The target is the bacterial LexA repressor.

Target sequence: MKVYGQSMKDIGILDGDLLAVHSTKDVRNGQVVVARIEDEVTVKRFERKGSIIYLHAENEEFQPIVVNLAEQPNFEIEGIAVGIIRNNAWM

Starting minibinder sequence: DNRENDEIEMRLFFEGRPYDIRIPEPEEFRRLLASGDEAAILEFLWQLFKRMLIENGIDAEKYFILPIN

The predicted pose of the binder on its target:
């Protein structure tokens, strides 16, 4: 499993968080997962109904991302979010 | 607000427990950040997280880190 980066400025180490991820494909409904869709990585709450996956935003005001596994070959679960690493800005 | 002396600290929340992680060489880390070398920065942070996992008896091979905005 490779660690993802966007750009030098997009790393956000000084101003952002790092997510600790358990690398696994064995995910269950309700877990917060790291998913890759067409080379974009997202962190969402996982829900699967048959061949349809719903990736829910933490802010439930937004509609979920809907993935049909039969029609989205570039979808992959990278793992389960299990922790957050924050810089000392919150101290 | 942000108050930094010679030390840079990070906090990990892992499996319901908080851990404080001190950057052992903060000036070296600041220089690394200023370089903008994304891969080197992430590798450094991964080694620090991995060390914390190992020190707590956790199998680090099952985990990785991911920057989020």
């Amino acid at each position: 499993m490779k660690v993802y980066g966007q750009s030098m400025k997009d790393i956000g180490i000084l101003d952002g968080d790092l997510l600790a991820v358990h690398s696994t494909k064995d995910v269950r409904n309700g877990q917060v997962v790291v998913a890759r869709i067409e080379d974009e990585v997202t962190v969402k709450r996982f829900e699967r109904k048959g061949s349809i996956i719903y990736l829910h935003a933490e802010n439930e005001e937004f509609q979920p991302i809907v993935v049909n596994l039969a029609e989205q070959p570039n979808f992959e679960i990278e793992g389960i979010a299990v922790g957050i690493i924050r810089n000392n800005a919150w101290m | 607000d942000n108050r930094e002396n010679d030390e840079i600290e990070m906090r990990l929340f892992f499996e319901g427990r908080p851990y404080d992680i001190r950057i052992p060489e903060p000036e070296e880390f600041r220089r690394l950040l200023a370089s903008g070398d994304e891969a080197a920065i992430l590798e450094f942070l991964w080694q620090l997280f991995k060390r914390m996992l190992i020190e707590n008896g956790i199998d680090a091979e099952k985990y990785f880190i991911l920057p989020i905005n």

Nothing here comes from measurement; every structure and outcome is a prediction.

## Mutant 1

The Ile65 to Asn mutant is predicted to bind far less tightly than the starting design, our first reference. Ile65, in the binder's third strand, only brushes target Leu18, Leu19 and Ile85, yet with Asn the binder has no reliable placement. A polar amide probably suits these hydrophobic surroundings poorly. Ile65 stays.

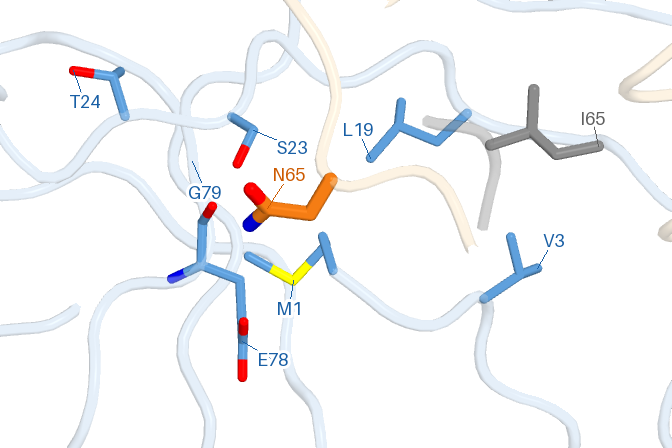
Ile65 to Asn, overlaid on the reference pose, with the old side chain gray, the new one orange and target residues, including Leu19, blue. Only one of the repeated predictions is pictured each time, with dashes for its possible hydrogen bonds; the text follows the consensus of the predictions, so the two can differ.

## Mutant 2

With Leu12 to Ile and Leu66 to Trp, the mutant is modelled as an equally effective binder. Either side chain at 12 rests against target Ile85. Trp66 keeps the backbone hydrogen bond to target Leu19 but trades packing against Leu19 and Val34 for Val41, while binder Ile65 gains contact with target Ile85. These exchanges may cancel, and neither mutation is kept.

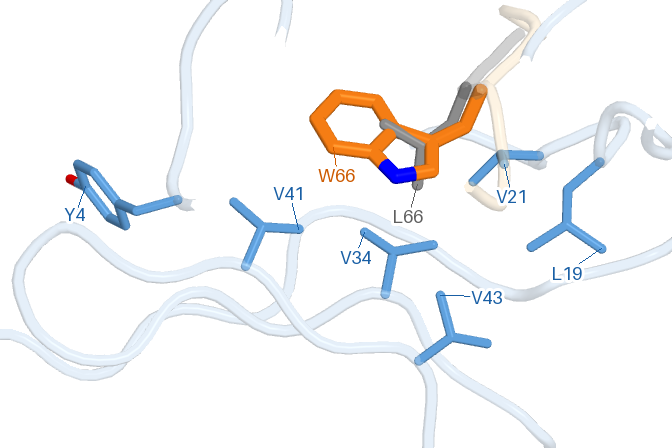
Leu66 to Trp beside target Leu19, Val34 and Val41.

## Mutant 3

Carrying Phe14 to Tyr, the binder is expected to bind as before. This first-strand ring loosens its contact with target Val82, and the pose shifts. Backbone bonds to target Ile84 and Val82 disappear, perhaps offset by new packing against Asn87, Gly83 and Leu18. The reference stands.

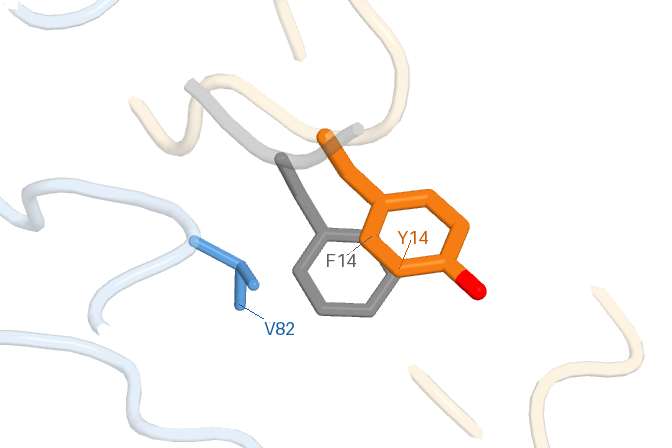
Phe14 to Tyr beside target Val82.

## Mutant 4

Introduced together, Glu9 to Pro and Phe49 to Lys produce a predicted loss in binding. No dependable pose emerges. In the reference, Glu9 makes a backbone bond to target Asn88, and Phe49, in the second helix, covers target Ala20 and Ile85. Proline lacks the amide hydrogen used in strand pairing, and lysine brings charge to a nonpolar patch, so either could be responsible. Both are dropped.

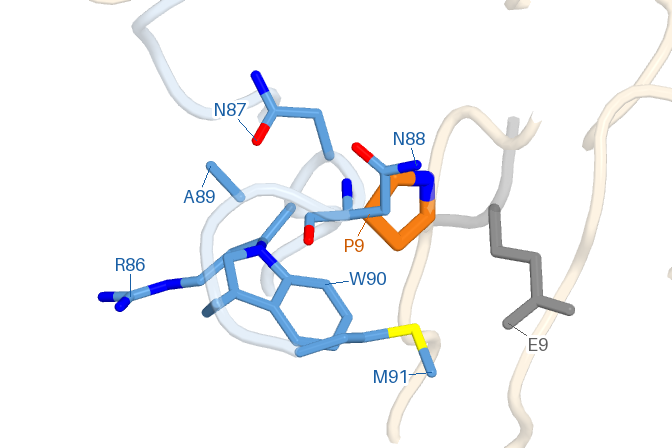
Glu9 to Pro, overlaid on the reference pose near target Arg86, Asn87 and Asn88.

## Mutant 5

Ile41 to Leu is predicted to be neutral for binding. Neither isomer makes lasting contact with the target from this second-helix position, which plausibly explains the indifference. Ile41 remains.

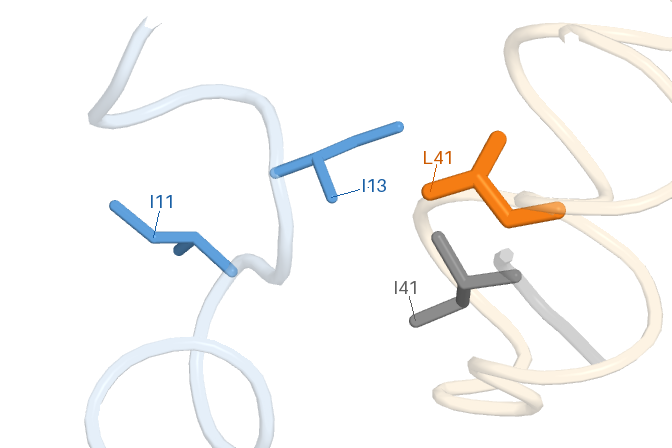
Ile41 to Leu, with target Ile11 and Ile13.

## Mutant 6

Following Ser35 to Tyr, computed binding is about as strong as before. Serine at this first-helix site has no consistent partner on the target, and the much larger ring finds none either. The mutation is set aside.

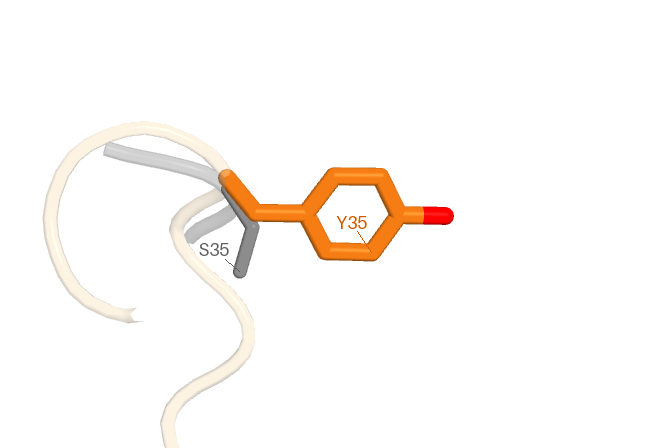
Ser35 to Tyr, with no target residue close enough to draw.

## Mutant 7

The complex carrying Phe64 to Trp and Ile65 to Leu is predicted to be tighter than the reference. Both sit in the third strand, and the pose shifts. Trp64 retains the backbone bond and packing with target Val21, reaches Val34, and hydrogen-bonds to Ser23, where Phe only packed. Leu65 settles against target Ala20 and Ile85, whereas Ile made only glancing contacts.

Tryptophan offers a broader ring with a hydrogen-bond donor, and leucine branches farther from the backbone. Either could improve the fit, so we cannot credit one alone. This mutant becomes the reference.

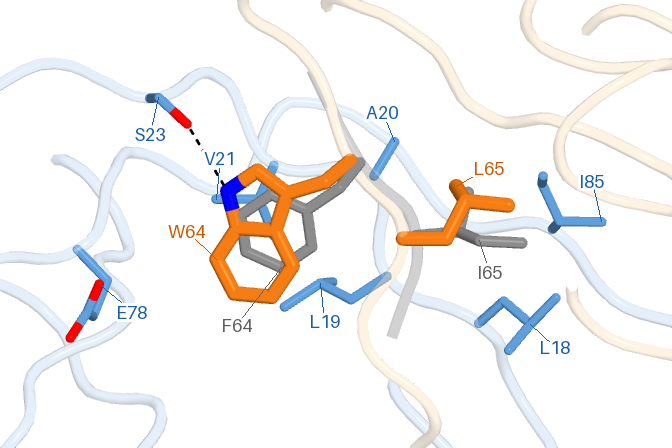
Phe64 to Trp and Ile65 to Leu near target Ala20, Val21, Ser23 and Ile85.

## Mutant 8

As a variant of the new reference, Glu7 to Ile is a comparable binder in the model. Neither residue engages the target steadily from this early first-strand position, and binder Met10 loses contact with target Arg86 at no evident cost. The reference is unchanged.

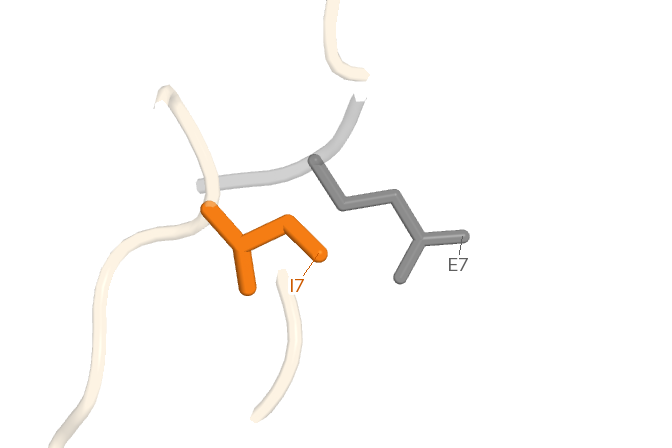
Glu7 to Ile, with no target residue in drawing range.

## Mutant 9

Given Leu42 to Phe, the binder is predicted to engage the target as readily as before. Both side chains reach from the second helix to target Leu18, suggesting that either hydrophobic shape serves. Binder Leu33 also picks up target Trp90, without apparent benefit. Leu42 is retained.

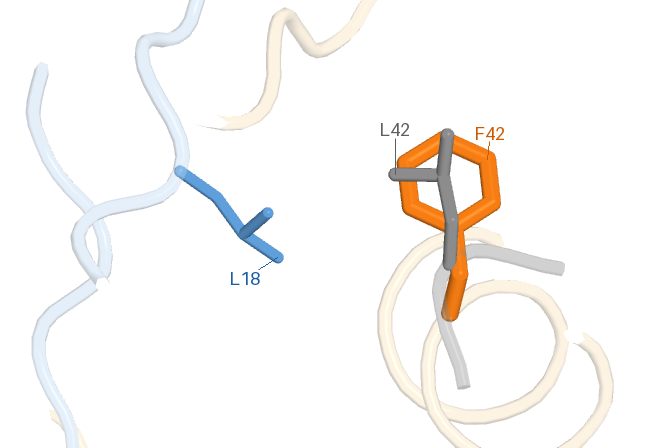
Leu42 to Phe beside target Leu18.

## Mutant 10

Introduced into the reference, Phe14 to Ile produces a gain in predicted binding. Ile lies against target Val82 as Phe did, but the strand pairing changes. Binder Glu9 moves its backbone bond from target Asn88 to Arg86, and binder Glu7 takes over Asn88. Binder Ile8 gains target Asn87, while binder Met10 leaves Arg86 and Asn87.

The strand appears to slide by two residues, perhaps because a smaller aliphatic side chain allows a different seating beside Val82. This mutant is the new reference.

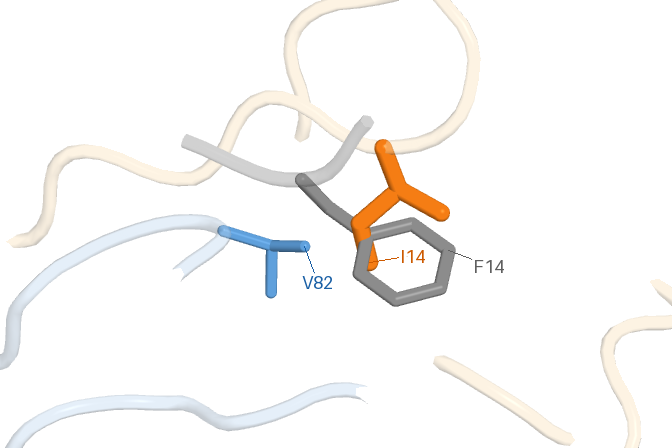
Phe14 to Ile beside target Val82.

## Mutant 11

Applied to this reference, Glu7 to Ile is predicted to benefit binding. Glu7 had a backbone bond to target Asn88 and leaned on Ala89, whereas Ile7 merely grazes Arg86 and Asn87. Elsewhere, binder Phe29, Phe49 and Leu65 gain packing against target Asn87, Ile85 and Leu18, respectively, while binder Ile8 and Leu45 give up Asn87 and Ile85.

The local contacts do not explain the gain, though the wider repacking might. The same mutation was neutral in mutant 8, so its effect depends on the surrounding sequence. Ile7 joins the reference.

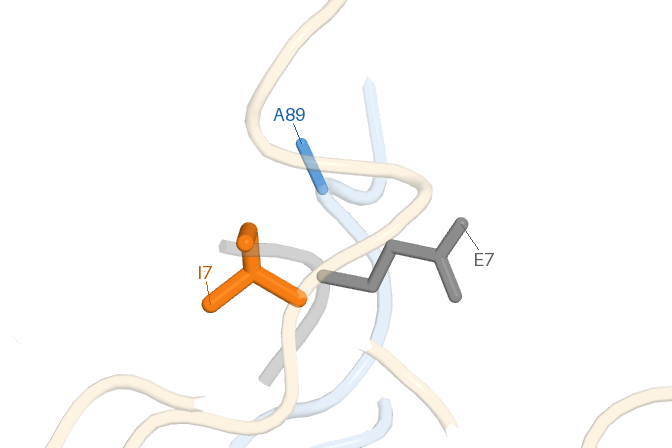
Glu7 to Ile beside target Ala89.

## Mutant 12

After Glu4 to Leu and Asn5 to Gln, the binder is expected to bind more weakly. In this loop, position 4 has no stable target contact either way, and Gln5 loses Asn's faint touch on target Asn88 and Ala89. The three packing contacts gained in mutant 11 vanish. That may outweigh a new salt bridge from binder Glu9 to target Arg86 and the return of binder Ile8 to Asn87. Neither mutation is kept.

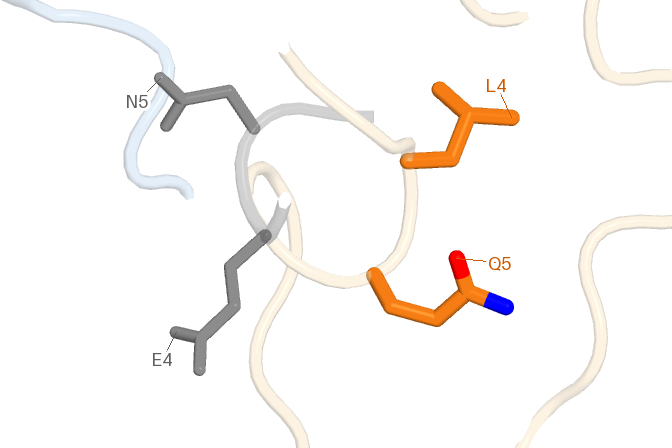
Glu4 to Leu and Asn5 to Gln, with no target residue near enough to show.

## Mutant 13

With Phe13 to Ile and Lys62 to Val, the modelled complex is far less tight. Both positions keep their backbone bonds, to target Val82 and Ser23 respectively, and the loop residue Val62 adds contact with target His22. However, binder Glu9 loses its backbone bond to target Arg86, and binder Ile14 and Leu65 come off target Val82 and Leu18. The damage seems spread across both strands and cannot be assigned to one mutation. Both are discarded.

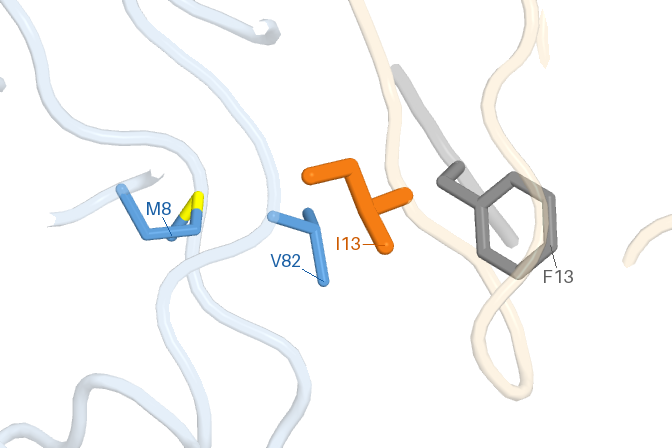
Phe13 to Ile, with target Met8 and Val82.

## Mutant 14

The Glu9 to Phe mutant is a far weaker binder by prediction. The backbone bond to target Arg86 is lost, and the ring only skims Ile84, Ile85, Arg86 and Asn88. Other packing is reshuffled, with binder Leu45 replacing Phe49 against target Ile85. Glutamate may suit the positively charged Arg86, while a bulky ring may disturb strand pairing. Glu9 stays.

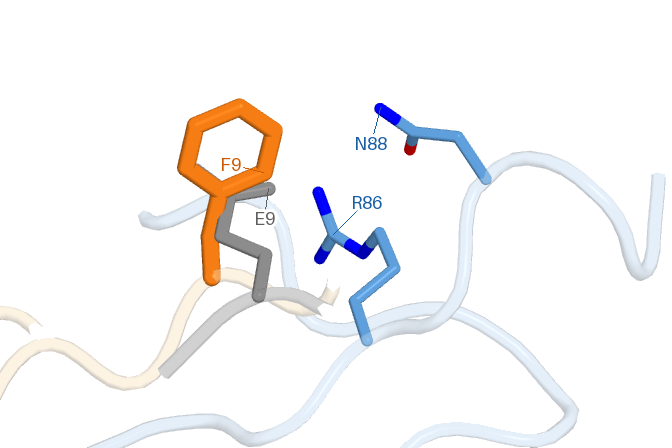
Glu9 to Phe beside target Arg86 and Asn88.

## Mutant 15

Bearing Ile14 to Leu and Glu25 to His, the binder is computed to bind much as before. Leu14 preserves the packing against target Val82, consistent with an aliphatic preference there. In a loop, His25 hydrogen-bonds to target Asn87, which Glu only brushed. An added bond need not bring a net gain, and the pair is not adopted.

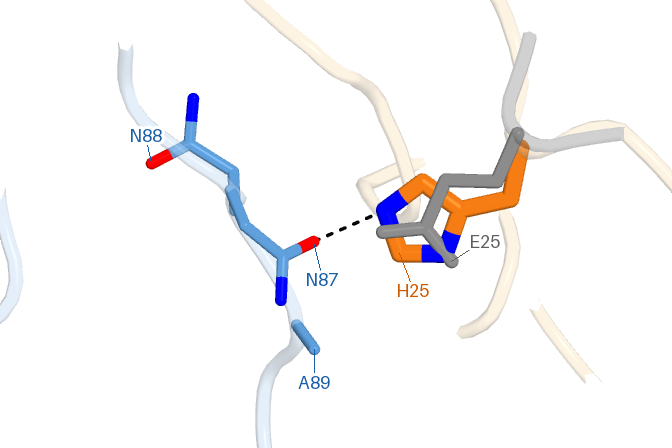
Glu25 to His near target Asn87, Asn88 and Ala89.

## Mutant 16

Placed in the reference, Tyr63 to Gly and Leu66 to Lys produce a large loss in predicted binding. The binder can no longer be positioned with confidence. Tyr63 had covered target His22 and Val82, and Leu66 target Leu19 and Val34. Glycine removes a ring and makes the third strand more flexible, while lysine puts charge on a hydrophobic surface. Either may be to blame, and neither is kept.

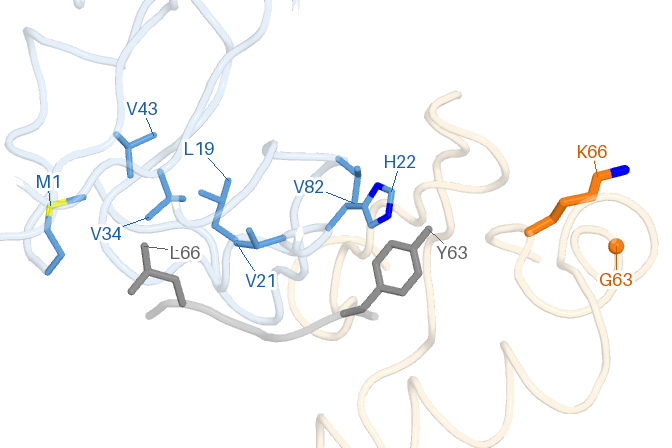
Tyr63 to Gly and Leu66 to Lys, overlaid on the reference pose near target Leu19, His22, Val34 and Val82.

## Mutant 17

Arg11 to Leu is predicted to be neutral for binding. Both first-strand residues pack against target Ile84 and bond to its backbone. Leucine removes a positive charge near target Arg86, so that repulsion was probably minor. Arg11 remains.

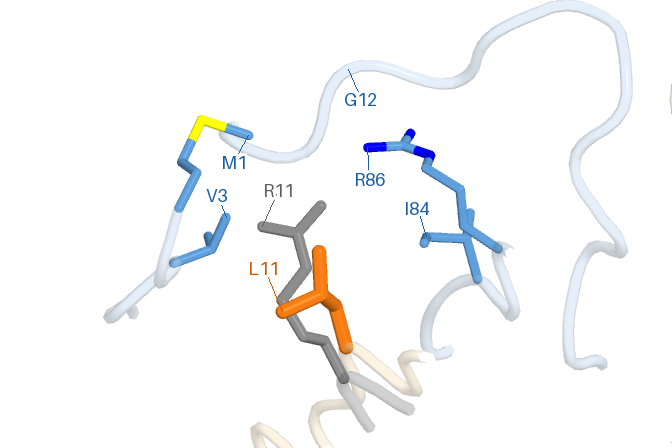
Arg11 to Leu near target Ile84 and Arg86.

## What LexA asks of a binder

The best design is mutant 11, which combines Glu7 to Ile, Phe14 to Ile, Phe64 to Trp and Ile65 to Leu. Its interface is confidently modelled, and it is predicted to bind far better than the start.

Final sequence: DNRENDIIEMRLFIEGRPYDIRIPEPEEFRRLLASGDEAAILEFLWQLFKRMLIENGIDAEKYWLLPIN

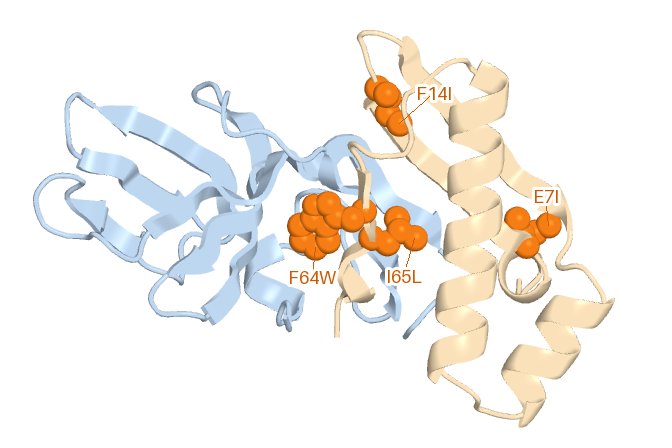
The final complex, with the target pale blue, the binder pale orange and side chains that differ from the start as orange spheres.

The predictions favor two binder strands that pair with the target's backbone. In the first, binder residues 9, 11 and 13 bond to target Arg86, Ile84 and Val82. Glutamate is favored at 9, an aliphatic side chain at 14 and, once Ile14 is present, isoleucine at 7.

Binder residues 62 to 68 run along the target from Ser23 back to Gly16. Here the predictions favor aromatic residues at 63 and 64 and hydrophobic ones at 65 and 66, particularly Trp64 with Leu65. From the second helix, nonpolar Leu42, Leu45 and Phe49 cover target Leu18, Ala20 and Ile85.

They argue against Asn at binder position 65 and Phe at 9. Judging only from paired mutations, they also counsel caution with charge at 49 or 66, proline or glycine in the pairing strands, and changes at 4, 5, 13 or 62.